A phenylalanine on a helix of the target, a putative secreted protein (type I secretion substrate) from Acinetobacter, lay among leucines and methionines in a hydrophobic patch bordered by polar side chains. A largely helical, 93-residue minibinder was modelled against this surface. All structures and effects on binding described here came from computational prediction, not from experiment.

Target sequence: MSTTLTQSHPETLSMPLSVTAQRAVQSVIDLHDLIQTVFSSADSEQQLQQLLQYFSADYEMIGVSGKLLQTTQLQALFTQNMGSMPDFKIEIDDIAVIFESDTRVMLRYREQQDKQGSITQRLSTALIEMDAERCVWRFLHETSIPSV

Starting binder sequence: DDLDLDDLDFDLDDLSEDELDNLELFEDMYGGDLDQGIEAFLRSRRRRGRNPRKVRRLRRAFRRARRKLKRQGGSRALMRMLRRARRRAKRRQ

Predicted starting complex, target first:
Amino acid sequence: MSTTLTQSHPETLSMPLSVTAQRAVQSVIDLHDLIQTVFSSADSEQQLQQLLQYFSADYEMIGVSGKLLQTTQLQALFTQNMGSMPDFKIEIDDIAVIFESDTRVMLRYREQQDKQGSITQRLSTALIEMDAERCVWRFLHETSIPSV
Amino acid sequence: DDLDLDDLDFDLDDLSEDELDNLELFEDMYGGDLDQGIEAFLRSRRRRGRNPRKVRRLRRAFRRARRKLKRQGGSRALMRMLRRARRRAKRRQ
């Protein structure tokens, strides 16, 4: 299992990312930094406000439990759970661009969560729509993967 | 019903079904400890300008519900008890 963004060989080069794709990759990283902060700090009201602006009004996600969530449920989830997981850490890696158009980027990435030493991992597929100045998340599908 | 829910009923009438659903959902999605999630929820209520006495009463209701389970009930049992007590409180209004 090779990944497309992290696999590198001396004679094999990955294609350079477009500016649009680079913005989407950064949005994946920035979003999860905000989620980490909101869940780990009870005083993260500013970061909560920033986080809530990432999602389109018609955003949906399928979480690791298989439940379909809409944007209002997710926003309530972040708001209700500010600071509920002290020491919560998220690491993002293995980001791959699967599809790109002028206004949309689909990515696959790995997310590792560390909750006070309990490690879980998930693979995710995200659809991000490009605003002129922001990346706005349209859809996310998360699948739990076994730990090594 | 073999549990005394009367004090719980009055303190839980301000709690919405959506709020209870969100507590369960957080555990499902992030594996969060339900008791920690309840405390975060109560802090969120206080930040939104809720009456401090109502927040304290709600905290006591959650603690009493947990004690009634005597540590043998998991998150599902606690959520069932809270939903039952809330429904009884709504019927009394």

Initially, the binder's second helix laid L25, F26, M29 and Y30 across the patch, which included target F39, M61, L69, L77 and M85. Its third helix ran along target residues T79 to S84. Each variant was compared with the parent sequence, meaning the best design up to that point.

## Variant 1: L23M

L23M was predicted to stabilize the complex and was carried forward. In the binder's second helix, methionine only grazed target Q80, as leucine had. New packing appeared nearby, with binder E19 against target Q80 and binder N22 against target A76 and L77, suggesting an indirect benefit.

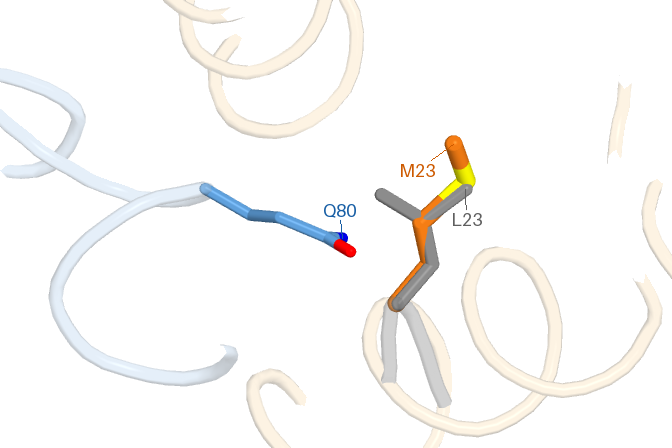
L23M beside Q80, with the old side chain gray, the new one orange and the target's residues blue. Each close-up shows one of several predicted models, with close polar atoms joined by dashes; a bond that most other predictions lack is treated as absent in the text.

## Variant 2: F26M+R45L+R63Q

With F26M+R45L+R63Q, computed binding went down sharply, and the model could not place the binder reliably. Binder F26 had rested on target F39, L77, N81, S84 and M85, whereas neither arginine had a persistent contact. Losing the ring may have mattered, but its effect was not separated from the others.

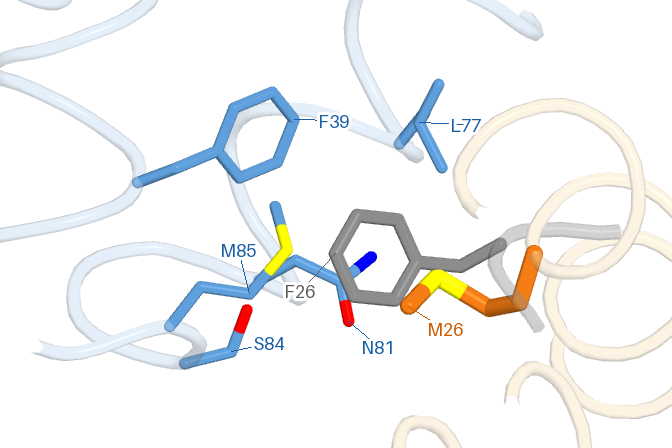
F26M with target F39, L77, N81, S84 and M85.

## Variant 3: Y30F+G37I+R76P

Y30F+G37I+R76P was predicted to bind far worse, with no dependable bound structure. Binder Y30 had contacted target F39, M85 and Q113, G37 had skimmed the surface, and R76 had no lasting contact. Proline lacks the backbone NH needed within a helix, so disruption of the binder's fifth helix was one possible cause.

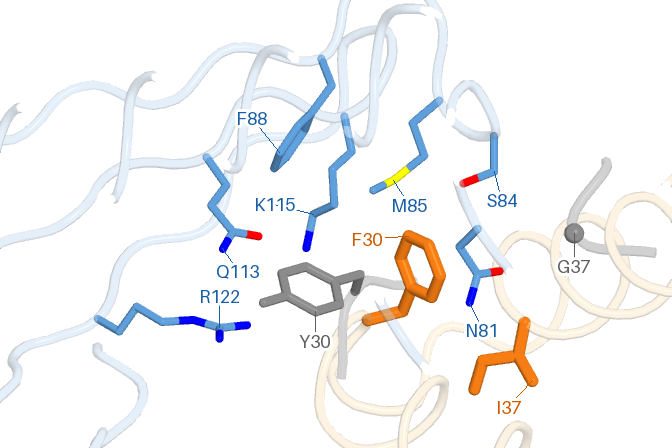
Y30F and G37I with target residues including M85, F88, Q113 and K115.

## Variant 4: M29F+Y30F+Q36V

Predicted affinity rose with M29F+Y30F+Q36V, which became the parent sequence. The binder shifted on the target. F29 kept methionine's contacts with target M61, L69 and L77 and also reached L74 and F78. F30 retained target F39, M85 and Q113 and added F88 and K115, while the backbone hydrogen bond to target R122 passed from binder position 29 to 30. V36 packed against target K115, where glutamine had only brushed S84 and P86.

The packing gained in variant 1 disappeared. The adjacent nonpolar rings probably filled the hydrophobic patch more completely, although no replacement could be credited individually.

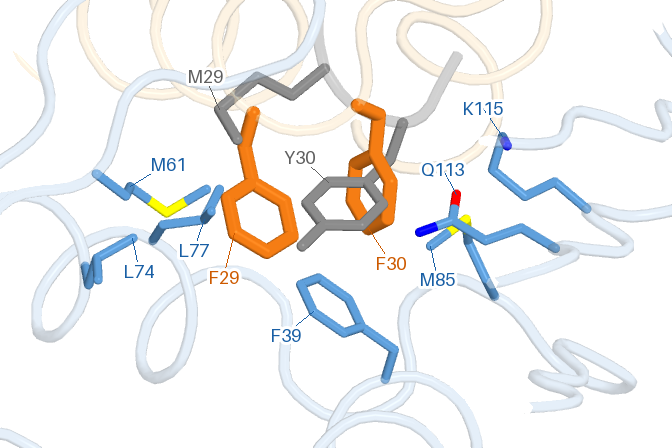
M29F and Y30F with target residues including F39, M61, L74, L77 and M85.

## Variant 5: D18S+F29L+A40L+R76K

D18S+F29L+A40L+R76K was predicted to destabilize the complex severely, leaving the binding mode uncertain. Leucine at binder position 29 offered less surface than the ring that had spanned target M61 to F78, and at position 40 it might have crowded target S84. Binder D18 had been marginal, and R76K preserved a positive charge that had lain near target K67. The cause remained unresolved.

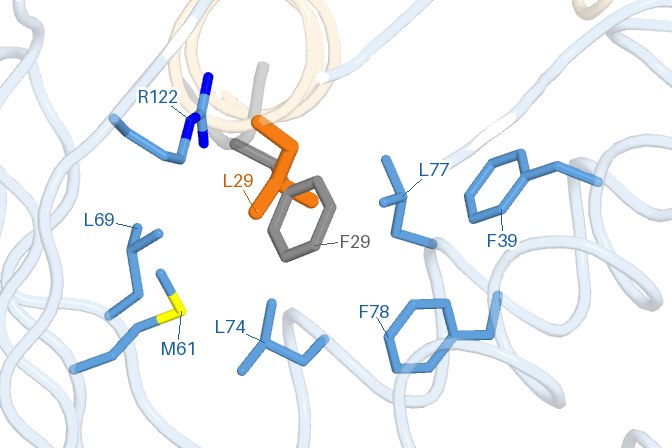
F29L with target residues including M61, L69, L74, L77 and F78.

## Variant 6: F30R+G31A+R48D+R76K

Computed binding also dropped steeply for F30R+G31A+R48D+R76K, and no trustworthy arrangement emerged. Arginine put a positive charge where binder F30 had met hydrophobic residues and target K115, close to R122. That mismatch was a plausible but unisolated cause. Binder G31 and R48 had only glanced off target V64 and Q80, respectively.

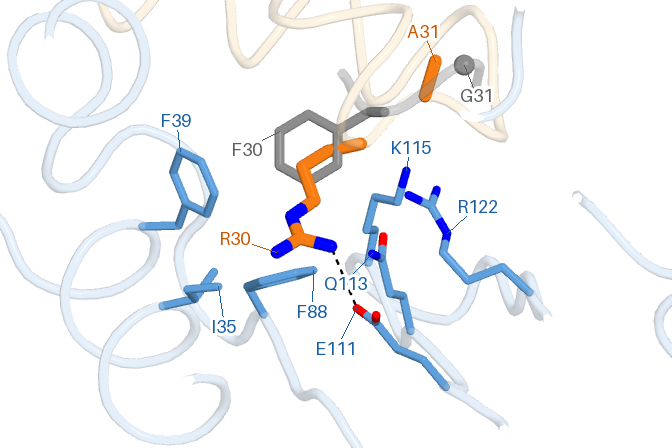
F30R and G31A with target residues including F39, F88, K115 and R122.

## Variant 7: E17I

E17I was predicted to bind better and entered the parent sequence. Neither side chain at this second-helix position engaged the target consistently. Elsewhere, binder D33 gained a hydrogen bond to target S118 and binder R76 no longer lay near the like-charged target K67, while binder N22 lost a hydrogen bond to target Q80. Any benefit appeared to be indirect.

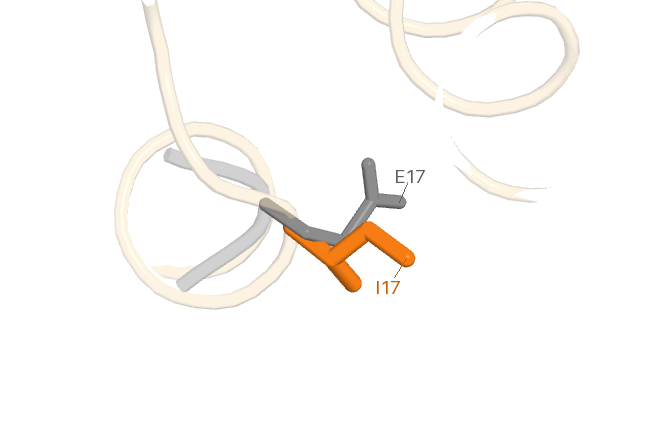
E17I, with no target residue close enough to be drawn.

## Variant 8: L25F

L25F alone made predicted affinity fall steeply. Leucine had packed against target L69, Q73 and L77; phenylalanine exchanged Q73 for F39, and the binder moved. Binder E24 gained a salt bridge to target K67, but binder F26 lost target L77 and M85. The larger ring apparently displaced its neighbour from the patch, so extra hydrophobic bulk came at a cost.

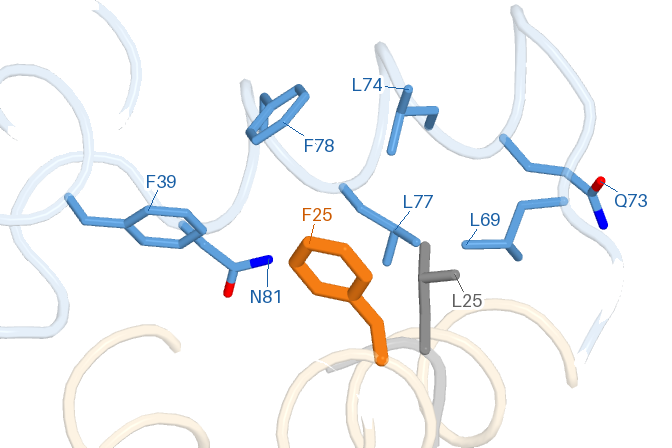
L25F with target residues including F39, L69, Q73 and L77.

## Variant 9: D28E+R43K+R48M

D28E+R43K+R48M was predicted to bind much worse. Binder D28 had packed on target K67 and hydrogen-bonded through its backbone to S65. The longer glutamate instead lay along target G63 to S65, bonding with V64 and S65. K43 lost arginine's hydrogen bond to the backbone of target S84 and its close packing on S84 and P86, while M48 settled against target Q80.

Binder F29 also lost target L74, and F30 lost Q113 and its bond to R122. The new peripheral contacts seemingly did not offset these losses.

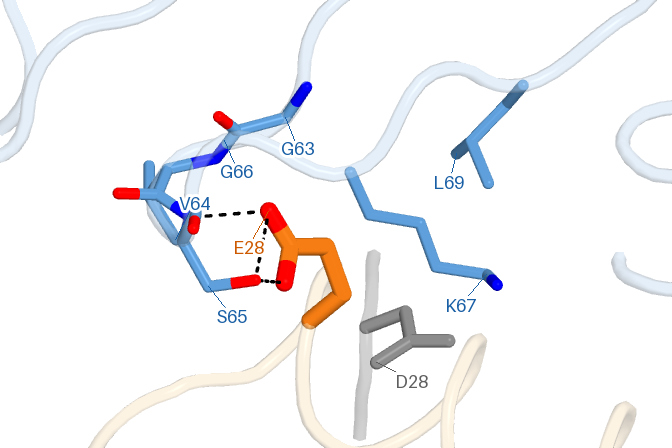
D28E with target residues including G63, V64, S65 and K67.

## Variant 10: R48K

R48K left computed binding essentially unchanged and was not retained. Both basic side chains made only slight contact with target Q80 from the binder's third helix. Hydrogen bonds from binder F30 to target R122 and from binder R43 to target S84 disappeared, suggesting that neither was essential.

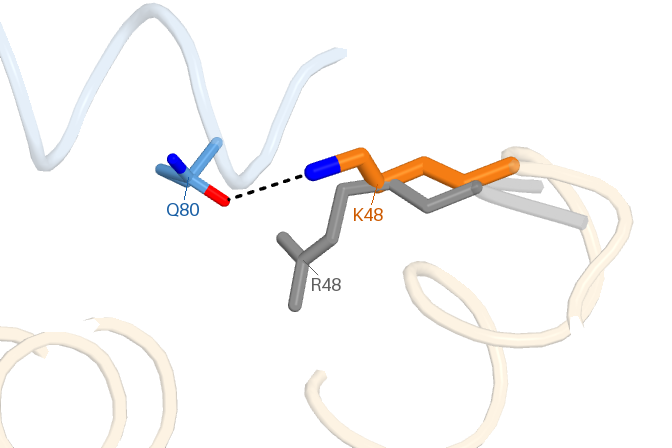
R48K beside target Q80.

## Variant 11: E24Y+D28L+F30Y

Predicted affinity fell for E24Y+D28L+F30Y. Binder position 24 still had no stable partner, and L28 kept the packing on target K67 but lost the backbone bond to S65. Y30 retained target F39 and Q113 but traded M85 and F88 for L77 and F78, while binder F29 lost F39, L74 and L77. The added hydroxyl may have unsettled the paired rings, although the loss of aspartate could also have contributed.

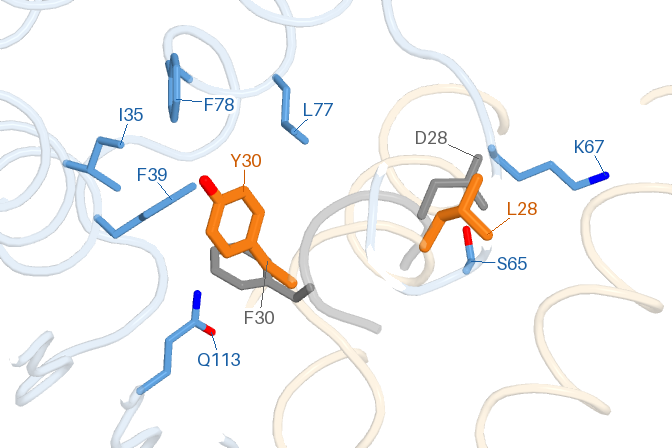
F30Y and D28L with target residues including F39, K67, L77 and F78.

## Variant 12: F30D

The single replacement F30D was predicted to destabilize the complex greatly. Aspartate formed a salt bridge with target K115 and kept the backbone bond to R122, but gave up F39, M85, F88 and Q113. Pairing charges apparently could not repay the loss of a broad nonpolar contact.

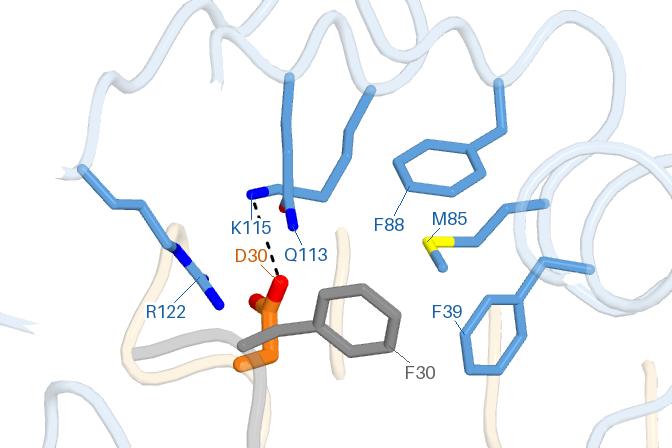
F30D with target F39, M85, F88, Q113, K115 and R122.

## Variant 13: F26M+F30M+V36N+R67D

Computed binding went down with F26M+F30M+V36N+R67D. Binder M26 preserved the contacts with target L77, N81 and M85, but M30 held only M85 and K115, and binder F29 lost target M61 and L74. N36 added a hydrogen bond to the backbone of target K115, and binder position 67 stayed unengaged. The contacts suggested that methionine imitated the ring better at 26 than at 30, though neither was tested alone.

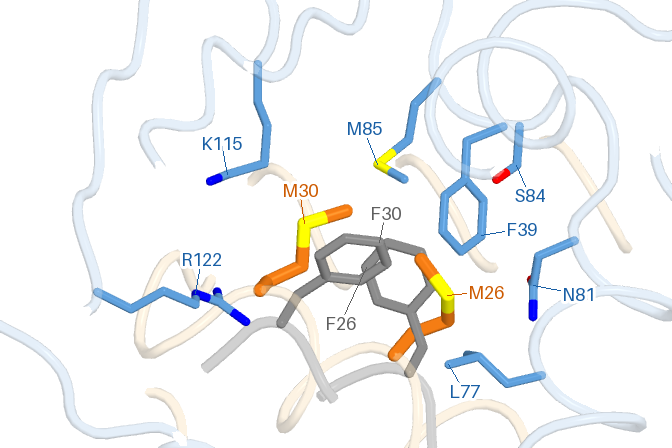
F30M and F26M with target residues including F39, L77, M85 and K115.

## Variant 14: G37I+N51D+Q72A+R76E

G37I+N51D+Q72A+R76E was predicted to bind better and was adopted as the parent sequence. None of these binder positions had a sustained target contact before or after, and the added packing of binder D28 on target L69 explained little. Replacing glycine and glutamine with isoleucine and alanine might have steadied the binder's helices. With both Y30F and G37I now accommodated, R76P became the likelier problem in variant 3, albeit on a different background.

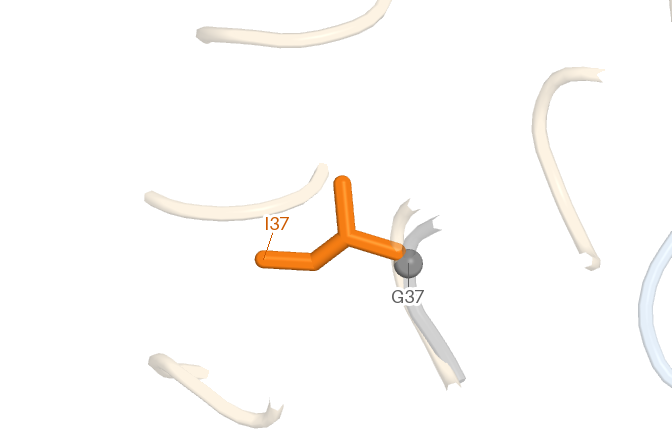
G37I, with no target residue near enough to be drawn.

## Variant 15: S75Q

S75Q lowered predicted affinity. Neither residue in the binder's fifth helix contacted the target steadily. Binder N22, F26 and A40 gained contacts, whereas D28 lost its bond to target S65, F29 lost L69 and F30 lost Q113. How the replacement caused this rearrangement was unclear.

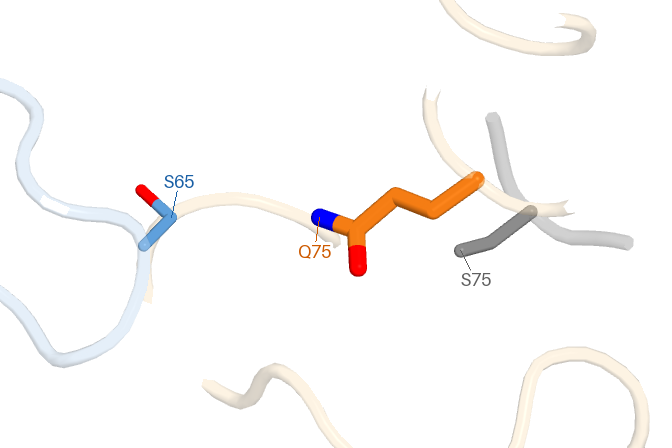
S75Q with target S65.

## Variant 16: M81V

M81V made no appreciable difference to computed binding and was not kept. Both side chains, also in the binder's fifth helix, lacked any regular contact with the target.

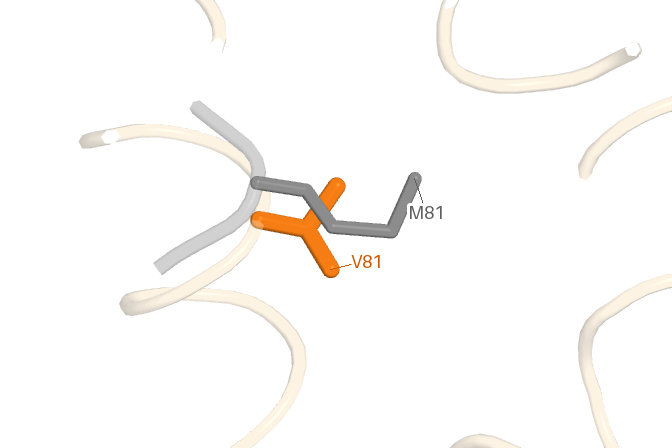
M81V, with no target residue within drawing range.

## The best design and the target's preferences

Variant 14 was the best design overall, with a confidently modelled interface and far better predicted binding than the start. It carried E17I+L23M+M29F+Y30F+Q36V+G37I+N51D+Q72A+R76E.

Final binder sequence: DDLDLDDLDFDLDDLSIDELDNMELFEDFFGGDLDVIIEAFLRSRRRRGRDPRKVRRLRRAFRRARRKLKRAGGSEALMRMLRRARRRAKRRQ

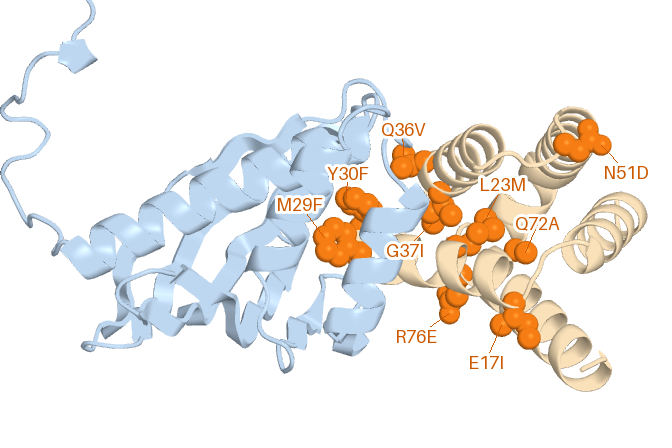
The final complex, with the target pale blue, the binder pale orange and side chains that differ from the start as orange spheres.

The predictions favored a hydrophobic face on the binder's second helix, centred on two phenylalanines: F29 against target M61, L69, L74, L77 and F78, and F30 against F39, M85, F88, Q113 and K115. Beside them, position 26 supplied a large nonpolar group for target L77 and M85, while position 25 suited leucine better than phenylalanine.

Around this core, the favored design used binder D28 for a salt bridge to target K67, N22 and D33 for hydrogen bonds to N81 and S118, and V36, A40 and R43 for packing on K115, S84 and P86. Position 48 accepted arginine or lysine.

The predictions argued most clearly against a ring at 25 and aspartate at 30. With less certainty, since these came in combinations, they disfavored arginine, methionine or tyrosine at 30, leucine at 29, longer side chains at 28 and proline in the fifth helix. Overall, they favored keeping the central nonpolar packing intact over trading it for additional salt bridges or hydrogen bonds.